Mutating a nanobody against a DUF2188 domain

A phenylalanine, set in a helix beside an alanine and a pair of leucines, was the most distinctive residue of the site. Around it lay a strand and loops rich in charged side chains. The target was a DUF2188 domain-containing protein, and the binder was a nanobody. All structures, and all gains or losses in binding, were computed rather than measured.

Target sequence: MLIRLQCEQRQWRVLHPDRPEPIEFRDGARAYDFAEALARLHFVDTGQRAAVRVEASGAYVEAVSYG

Starting nanobody: QVQLVESGGGLVQAGGSLRLSCAASGRRLIFYVVGWFRQAQGKEREFVATIEVLGGTTYYTNSVKGRFTISRDDATNTVYLQMNSLKPEDTAIYYCAAADASDDTDYDDPDNYDYWGQGTQVTVSS

This is the structural model for those sequences.
Amino acid sequence: MLIRLQCEQRQWRVLHPDRPEPIEFRDGARAYDFAEALARLHFVDTGQRAAVRVEASGAYVEAVSYG
Amino acid sequence: QVQLVESGGGLVQAGGSLRLSCAASGRRLIFYVVGWFRQAQGKEREFVATIEVLGGTTYYTNSVKGRFTISRDDATNTVYLQMNSLKPEDTAIYYCAAADASDDTDYDDPDNYDYWGQGTQVTVSS
């Protein structure tokens, strides 16, 4: 499970594979907390690995993973 | 589209407890802010409690603080309202409502909620 966190034009977007629409936040810390909670929940519920990827300008970093 | 169904209402004596359930289908509630609102006969619908998306917090109207607790169970796609120390003035139809996740919304305003259940009656007798 990969949760993608993007920032574009001072708007943060959380992309979850099971939801077609992005979830938008103005505060990056709140967006990160939500993305982290989604990844943690997926691991707790399913036992499958989950991670948060922060994406910017064609680059990315894996910020946290569970499993 | 998410569909919401409330349950757990009924008649209870003052001082008693009830737990309301808001079961969702169609979409996972983990992507939504969920609120409870109530409407007493002849009154406008009023805010009771809200739970933010995962990792967020809870908010309560002043008259229910310390007595009511909102919680979520993401495994069953359900949000609860535990109502303790019930009073006759808590008598109302209780509605569950959902809004897309956001940090830029006033969640005590019913106009910010896009999805609503049909309501469940709570009647508190003296």

Numbering ran sequentially along each chain, without an antibody scheme. Every mutation was made in the nanobody and compared with the parent sequence, meaning the best design up to that point.

The first trial was V33→T, at a CDR1 valine with no stable target contact. Binding was predicted to go down. The variant could not be placed reliably on the target, and the contacts offered no explanation.

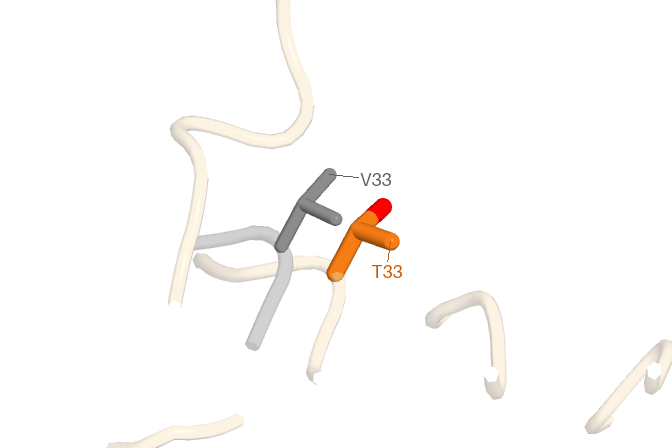
V33→T, with no target residue near enough to draw; close-ups show the old side chain in gray, the new in orange and target residues in blue. Only one of the repeated predictions is pictured each time, with dashes for its possible hydrogen bonds; the description keeps to bonds found in a majority of the models.

D104→Q replaced a CDR3 aspartate that lay against target R26 and formed a salt bridge with it. The modelled variant bound worse. Its position was uncertain, but neutral glutamine would have given up the attraction to arginine.

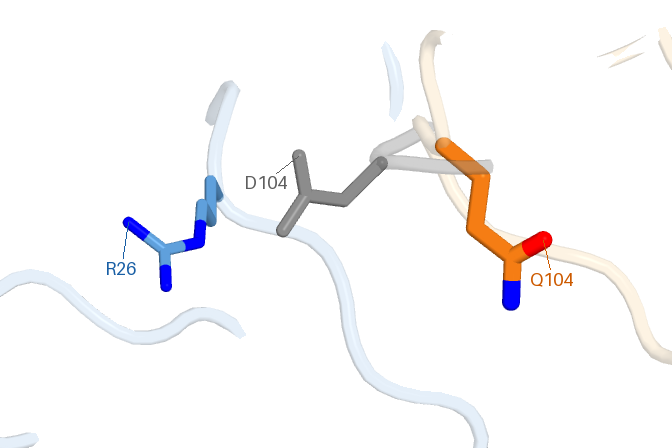
D104→Q with target R26.

A101→F enlarged a CDR3 alanine that grazed target I23, E24 and F25. Relative to the parent sequence, it weakened the predicted association. No dependable complex emerged; perhaps the ring needed more room than the strand allowed.

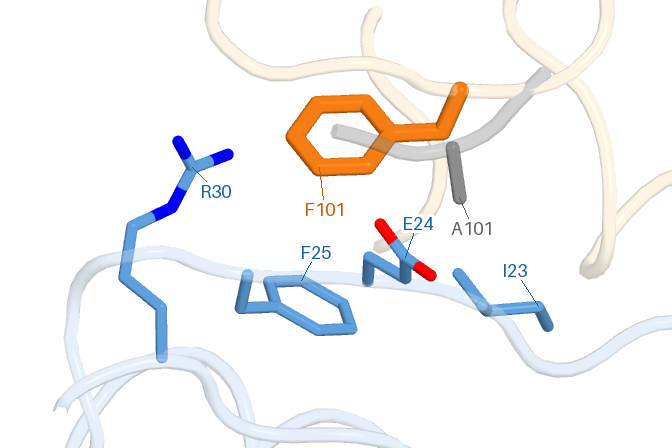
A101→F with target I23, E24, F25 and R30.

E52→Y changed the CDR2 glutamate paired with target R30. Predicted affinity fell. The binding geometry was unresolved, though losing a negative charge beside the arginine was a plausible cause.

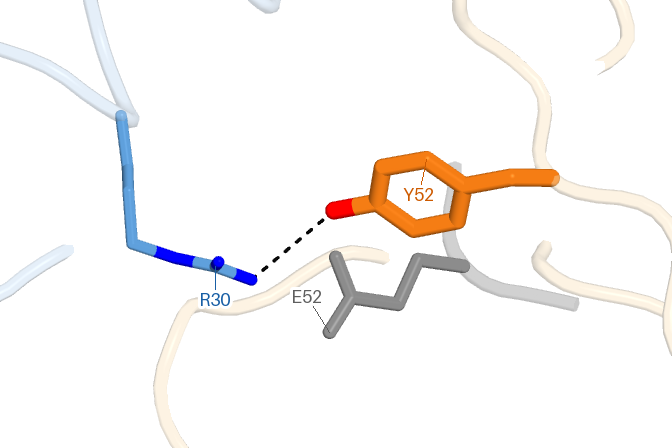
E52→Y with target R30.

I30→L altered a CDR1 isoleucine resting on target L38 and L41. In the model, binding appeared diminished, and no clear arrangement was found. Both side chains are hydrophobic and equal in size, so the position of the branch may have mattered.

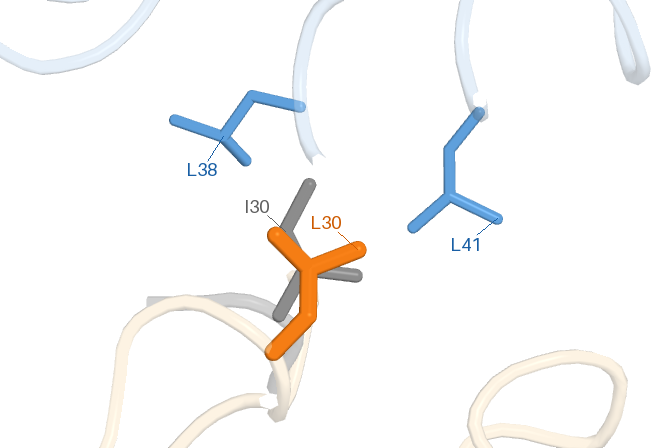
I30→L with target L38 and L41.

A99→G and T105→I came together, at CDR3 positions without lasting target contacts. The nanobody ended up with poorer predicted binding. Its placement was unreliable, and neither mutation could be blamed individually.

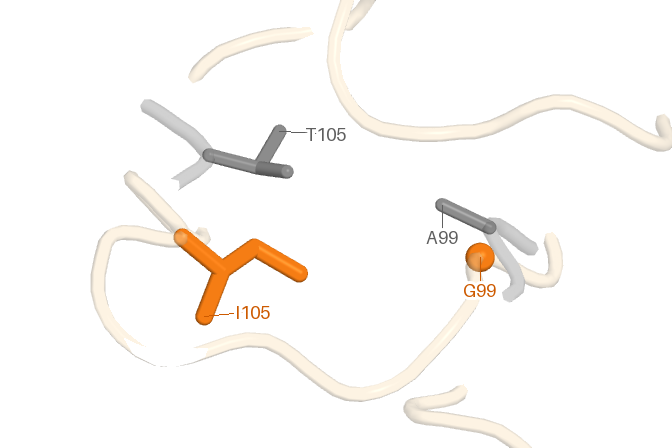
A99→G and T105→I, with no target residue near enough to draw.

F31→I replaced the CDR1 ring nestled among target H16, R19, I23 and L38. Binding was predicted to drop sharply, with no trustworthy complex. The smaller, branched isoleucine probably could not span the loop, strand and helix as the ring had.

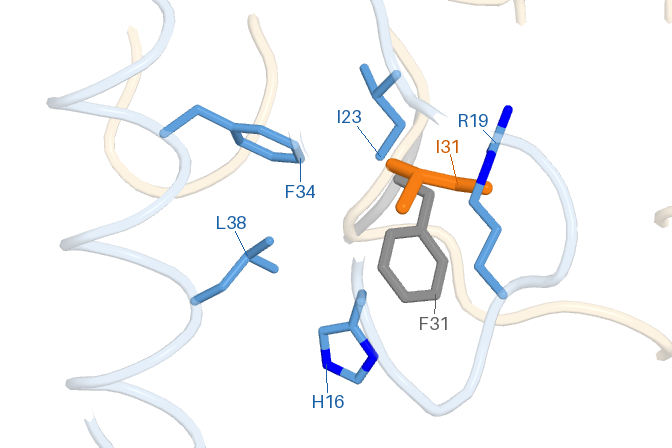
F31→I laid onto the earlier design's pose, with target H16, R19, I23, F34 and L38.

P110→E changed a CDR3 proline that made no consistent contact with the target. The variant was expected to bind worse, and its orientation was uncertain. Proline may have helped shape the loop, but the contacts could not settle this. The starting nanobody remained the parent sequence.

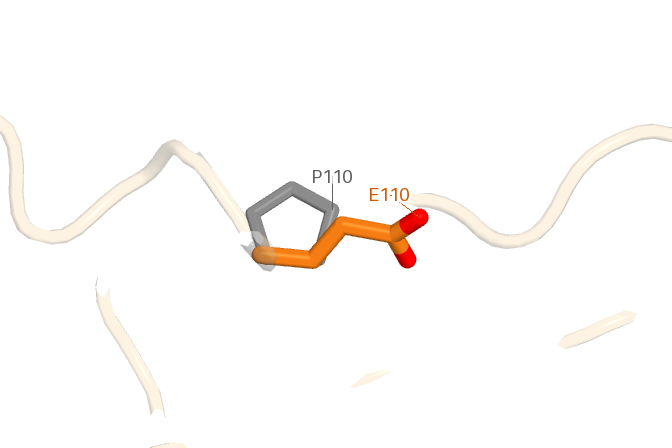
P110→E laid onto the earlier design's pose, with no target residue near enough to draw.

G55→S added a small polar side chain at a CDR2 position with no stable target contact. It greatly strengthened the predicted association and entered the parent sequence. The serine made no steady contact either, and nanobody V53 lost its packing against target F34, so the contacts did not explain the gain. Serine may have restrained the loop next to L54, which lay on the target helix.

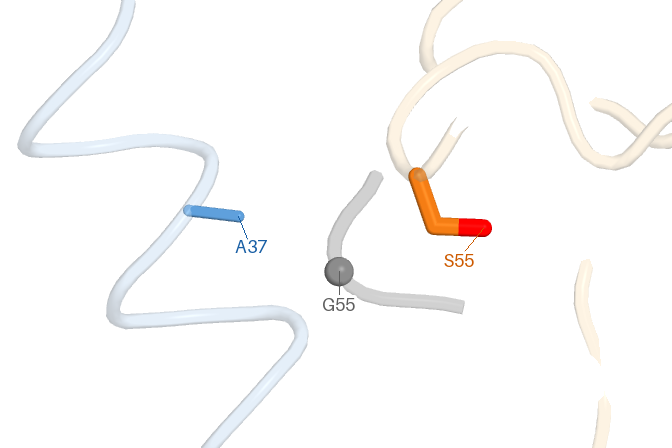
G55→S with target A37.

D103→Y replaced a CDR3 aspartate that lay against target F25, R26 and R30 and hydrogen-bonded to the backbone of R26 and D27, despite sharing the charge of D27. Computed affinity fell. The tyrosine only brushed R30, and nanobody I30 lost contact with target L38. The backbone bonds were apparently worth more than relief from the repulsion.

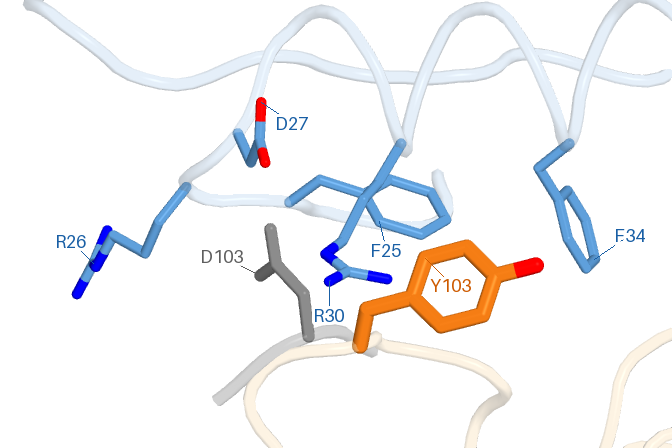
D103→Y with target F25, R26, D27, R30 and F34.

Y107→E and D111→N were combined at CDR3 positions that did not regularly touch the target. Predicted binding appeared essentially unaffected, and the parent sequence was kept. Neither new residue formed a stable contact.

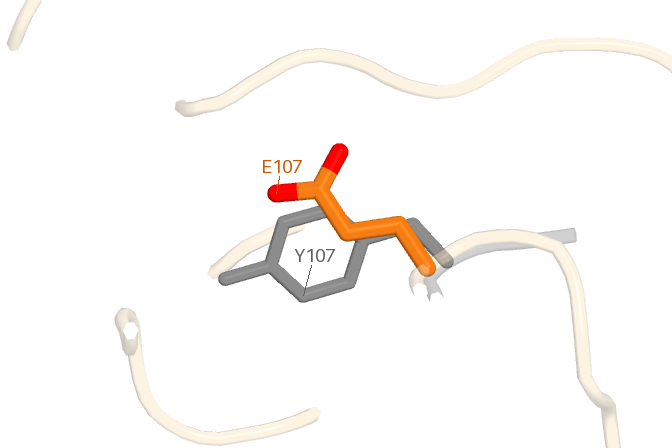
Y107→E from the paired mutation, with no target residue near enough to draw.

Y107→E was then tried alone, on the same non-contacting tyrosine. The nanobody ended up binding better in the prediction, and the mutation was carried forward. The glutamate also stayed clear of the target, so any benefit was presumably indirect, perhaps through loop shape or overall attraction to the site's arginines. The comparison suggested that D111→N, which removed a negative charge, had offset the gain in the previous trial.

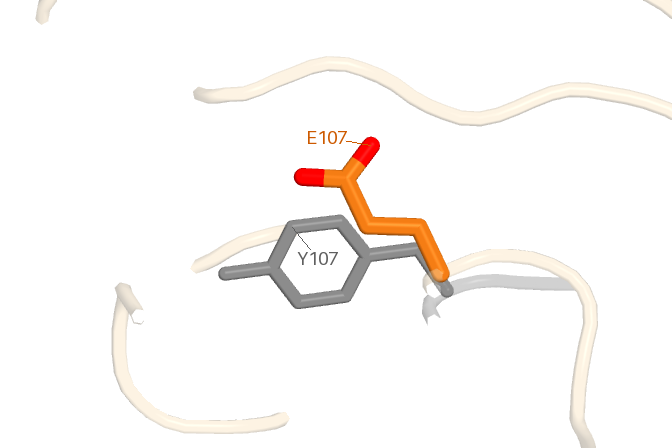
Y107→E, with no target residue near enough to draw.

S102→G and N112→D were made together in CDR3. The serine had lightly touched target E24, F25 and R30, while the asparagine had no steady contact. Binding was predicted to go up, and both joined the parent sequence. The backbone of G102 hydrogen-bonded to target R30, and D112 formed no lasting contact. Elsewhere, nanobody R28 switched its salt bridge from target D45 to D18, and F31 also reached D18. Nanobody R27 moved away from the like charge of target R19, while E52 lost its bridge to R30. The nanobody seemed to have settled differently, though this trial alone could not apportion credit.

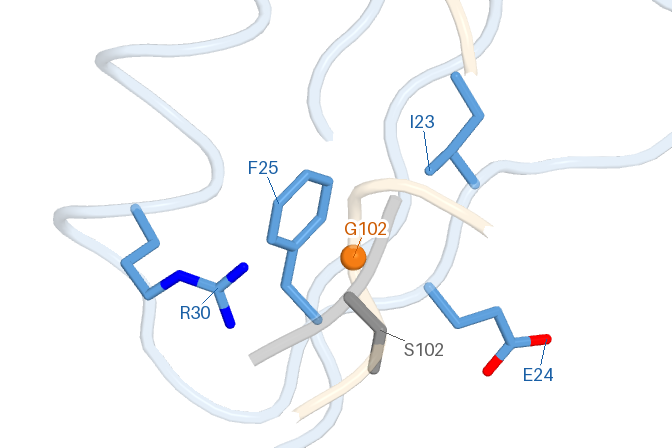
S102→G with target I23, E24, F25 and R30.

F31→P removed the ring now packed against target H16, D18, R19, I23 and L38. The modelled variant bound far worse and had no reliable placement. Proline constrains the backbone, but since isoleucine had also fared badly, loss of the broad aromatic surface was the likelier shared cause.

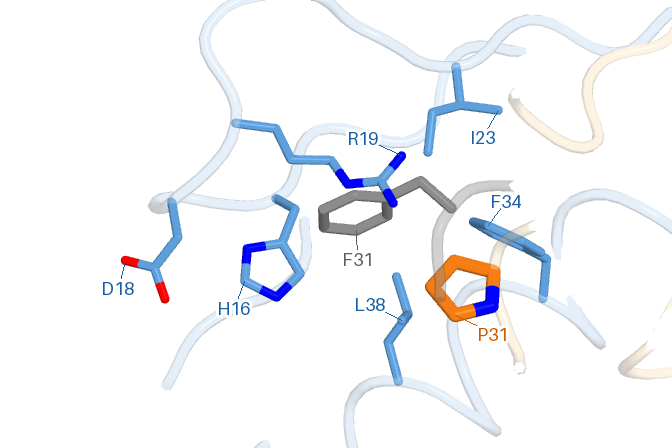
F31→P with target H16, D18, R19, I23, F34 and L38.

G102→E put a charged side chain on the glycine whose backbone bonded to target R30. It greatly weakened the predicted association. The glutamate merely grazed target E24 and F25, the backbone bond disappeared, and nanobody R28 and F31 lost target D18. Older contacts returned, including nanobody R28 with target D45 and nanobody E52 with target R30, without compensating. Either bulk or repulsion from E24 could have been responsible.

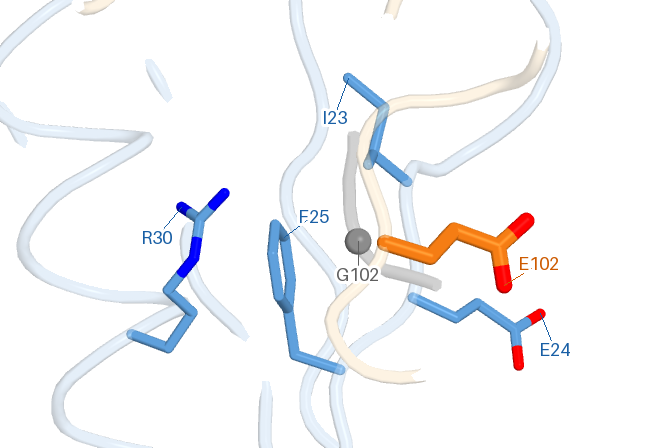
G102→E with target I23, E24, F25 and R30.

G102→S exchanged that same R30-bonded glycine for the original serine, leaving D112 in place. Computed affinity fell steeply. The serine hydrogen-bonded to the backbone of target E24, nanobody E52 regained target R30, and nanobody D103 regained target F25 and the R26 backbone. Yet the bond from position 102 to R30 and the contacts with D18 were again lost. Since even a small neutral side chain did this, glycine's compactness or backbone freedom probably mattered more than charge. The reversal also pointed to S102→G as the source of the earlier paired gain.

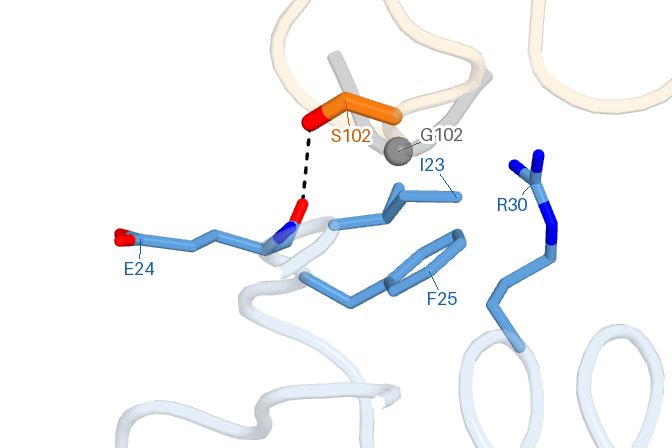
G102→S with target I23, E24, F25 and R30.

D100→L replaced the CDR3 aspartate that formed a salt bridge with target R19. In the model, binding appeared greatly diminished. The leucine packed against target I23, nanobody Y32 hydrogen-bonded to R19, and nanobody R28 bridged to target D45. However, R28 lost its packing on target D18, and nanobody R27 left target P20 and E21 and again lay near the positive R19. The new hydrophobic contact seemed a poor trade for the charge pairing along this loop.

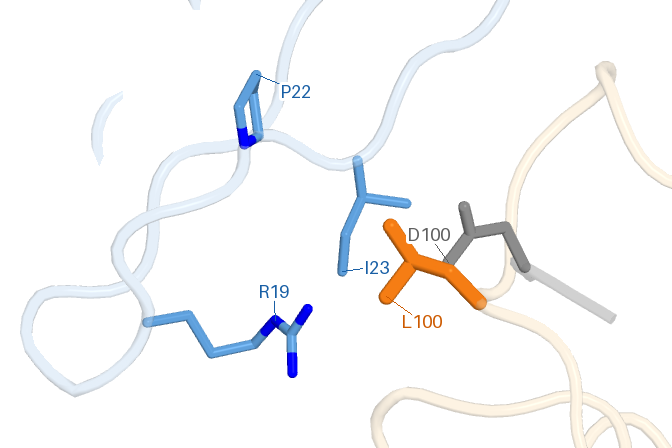
D100→L with target R19, P22 and I23.

The best design overall carried G55→S, S102→G, Y107→E and N112→D. It was predicted to bind far better than the starting nanobody, with a confidently modelled interface.

Final nanobody: QVQLVESGGGLVQAGGSLRLSCAASGRRLIFYVVGWFRQAQGKEREFVATIEVLSGTTYYTNSVKGRFTISRDDATNTVYLQMNSLKPEDTAIYYCAAADAGDDTDEDDPDDYDYWGQGTQVTVSS

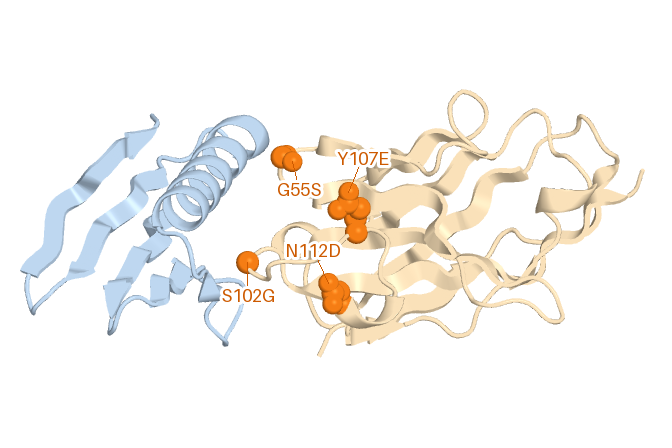
The final complex, with the target in pale blue, the nanobody in pale orange and side chains that differ from the start as orange spheres.

The predictions favored a hydrophobic centre flanked by matched charges. On the target helix, nanobody L54 covered F34, A37, L38 and L41, while I30, preferred over leucine, met L38 and L41. The aromatic ring of nanobody F31 joined that patch to target H16, D18, R19 and I23. Along the target loop, nanobody R27 paired with E21, R28 with D18 and D100 with R19. Target R30 took a salt bridge from nanobody D104 and backbone hydrogen bonds from A101 and G102. Of these positions, R27, R28 and L54 were never mutated, so their roles rested on modelled contacts alone.

The predictions also favored serine at nanobody position 55 and glutamate at 107, although neither held a steady contact. They disfavored removing the ring at 31, enlarging A101, placing either tested side chain at 102, and exchanging the acids at 52, 100, 103 or 104 for the neutral residues tried. For this target, the models preferred a binder that covered the helix with hydrophobic side chains, answered the arginines with acids, and kept CDR3 slim enough to bring its backbone up to target R30.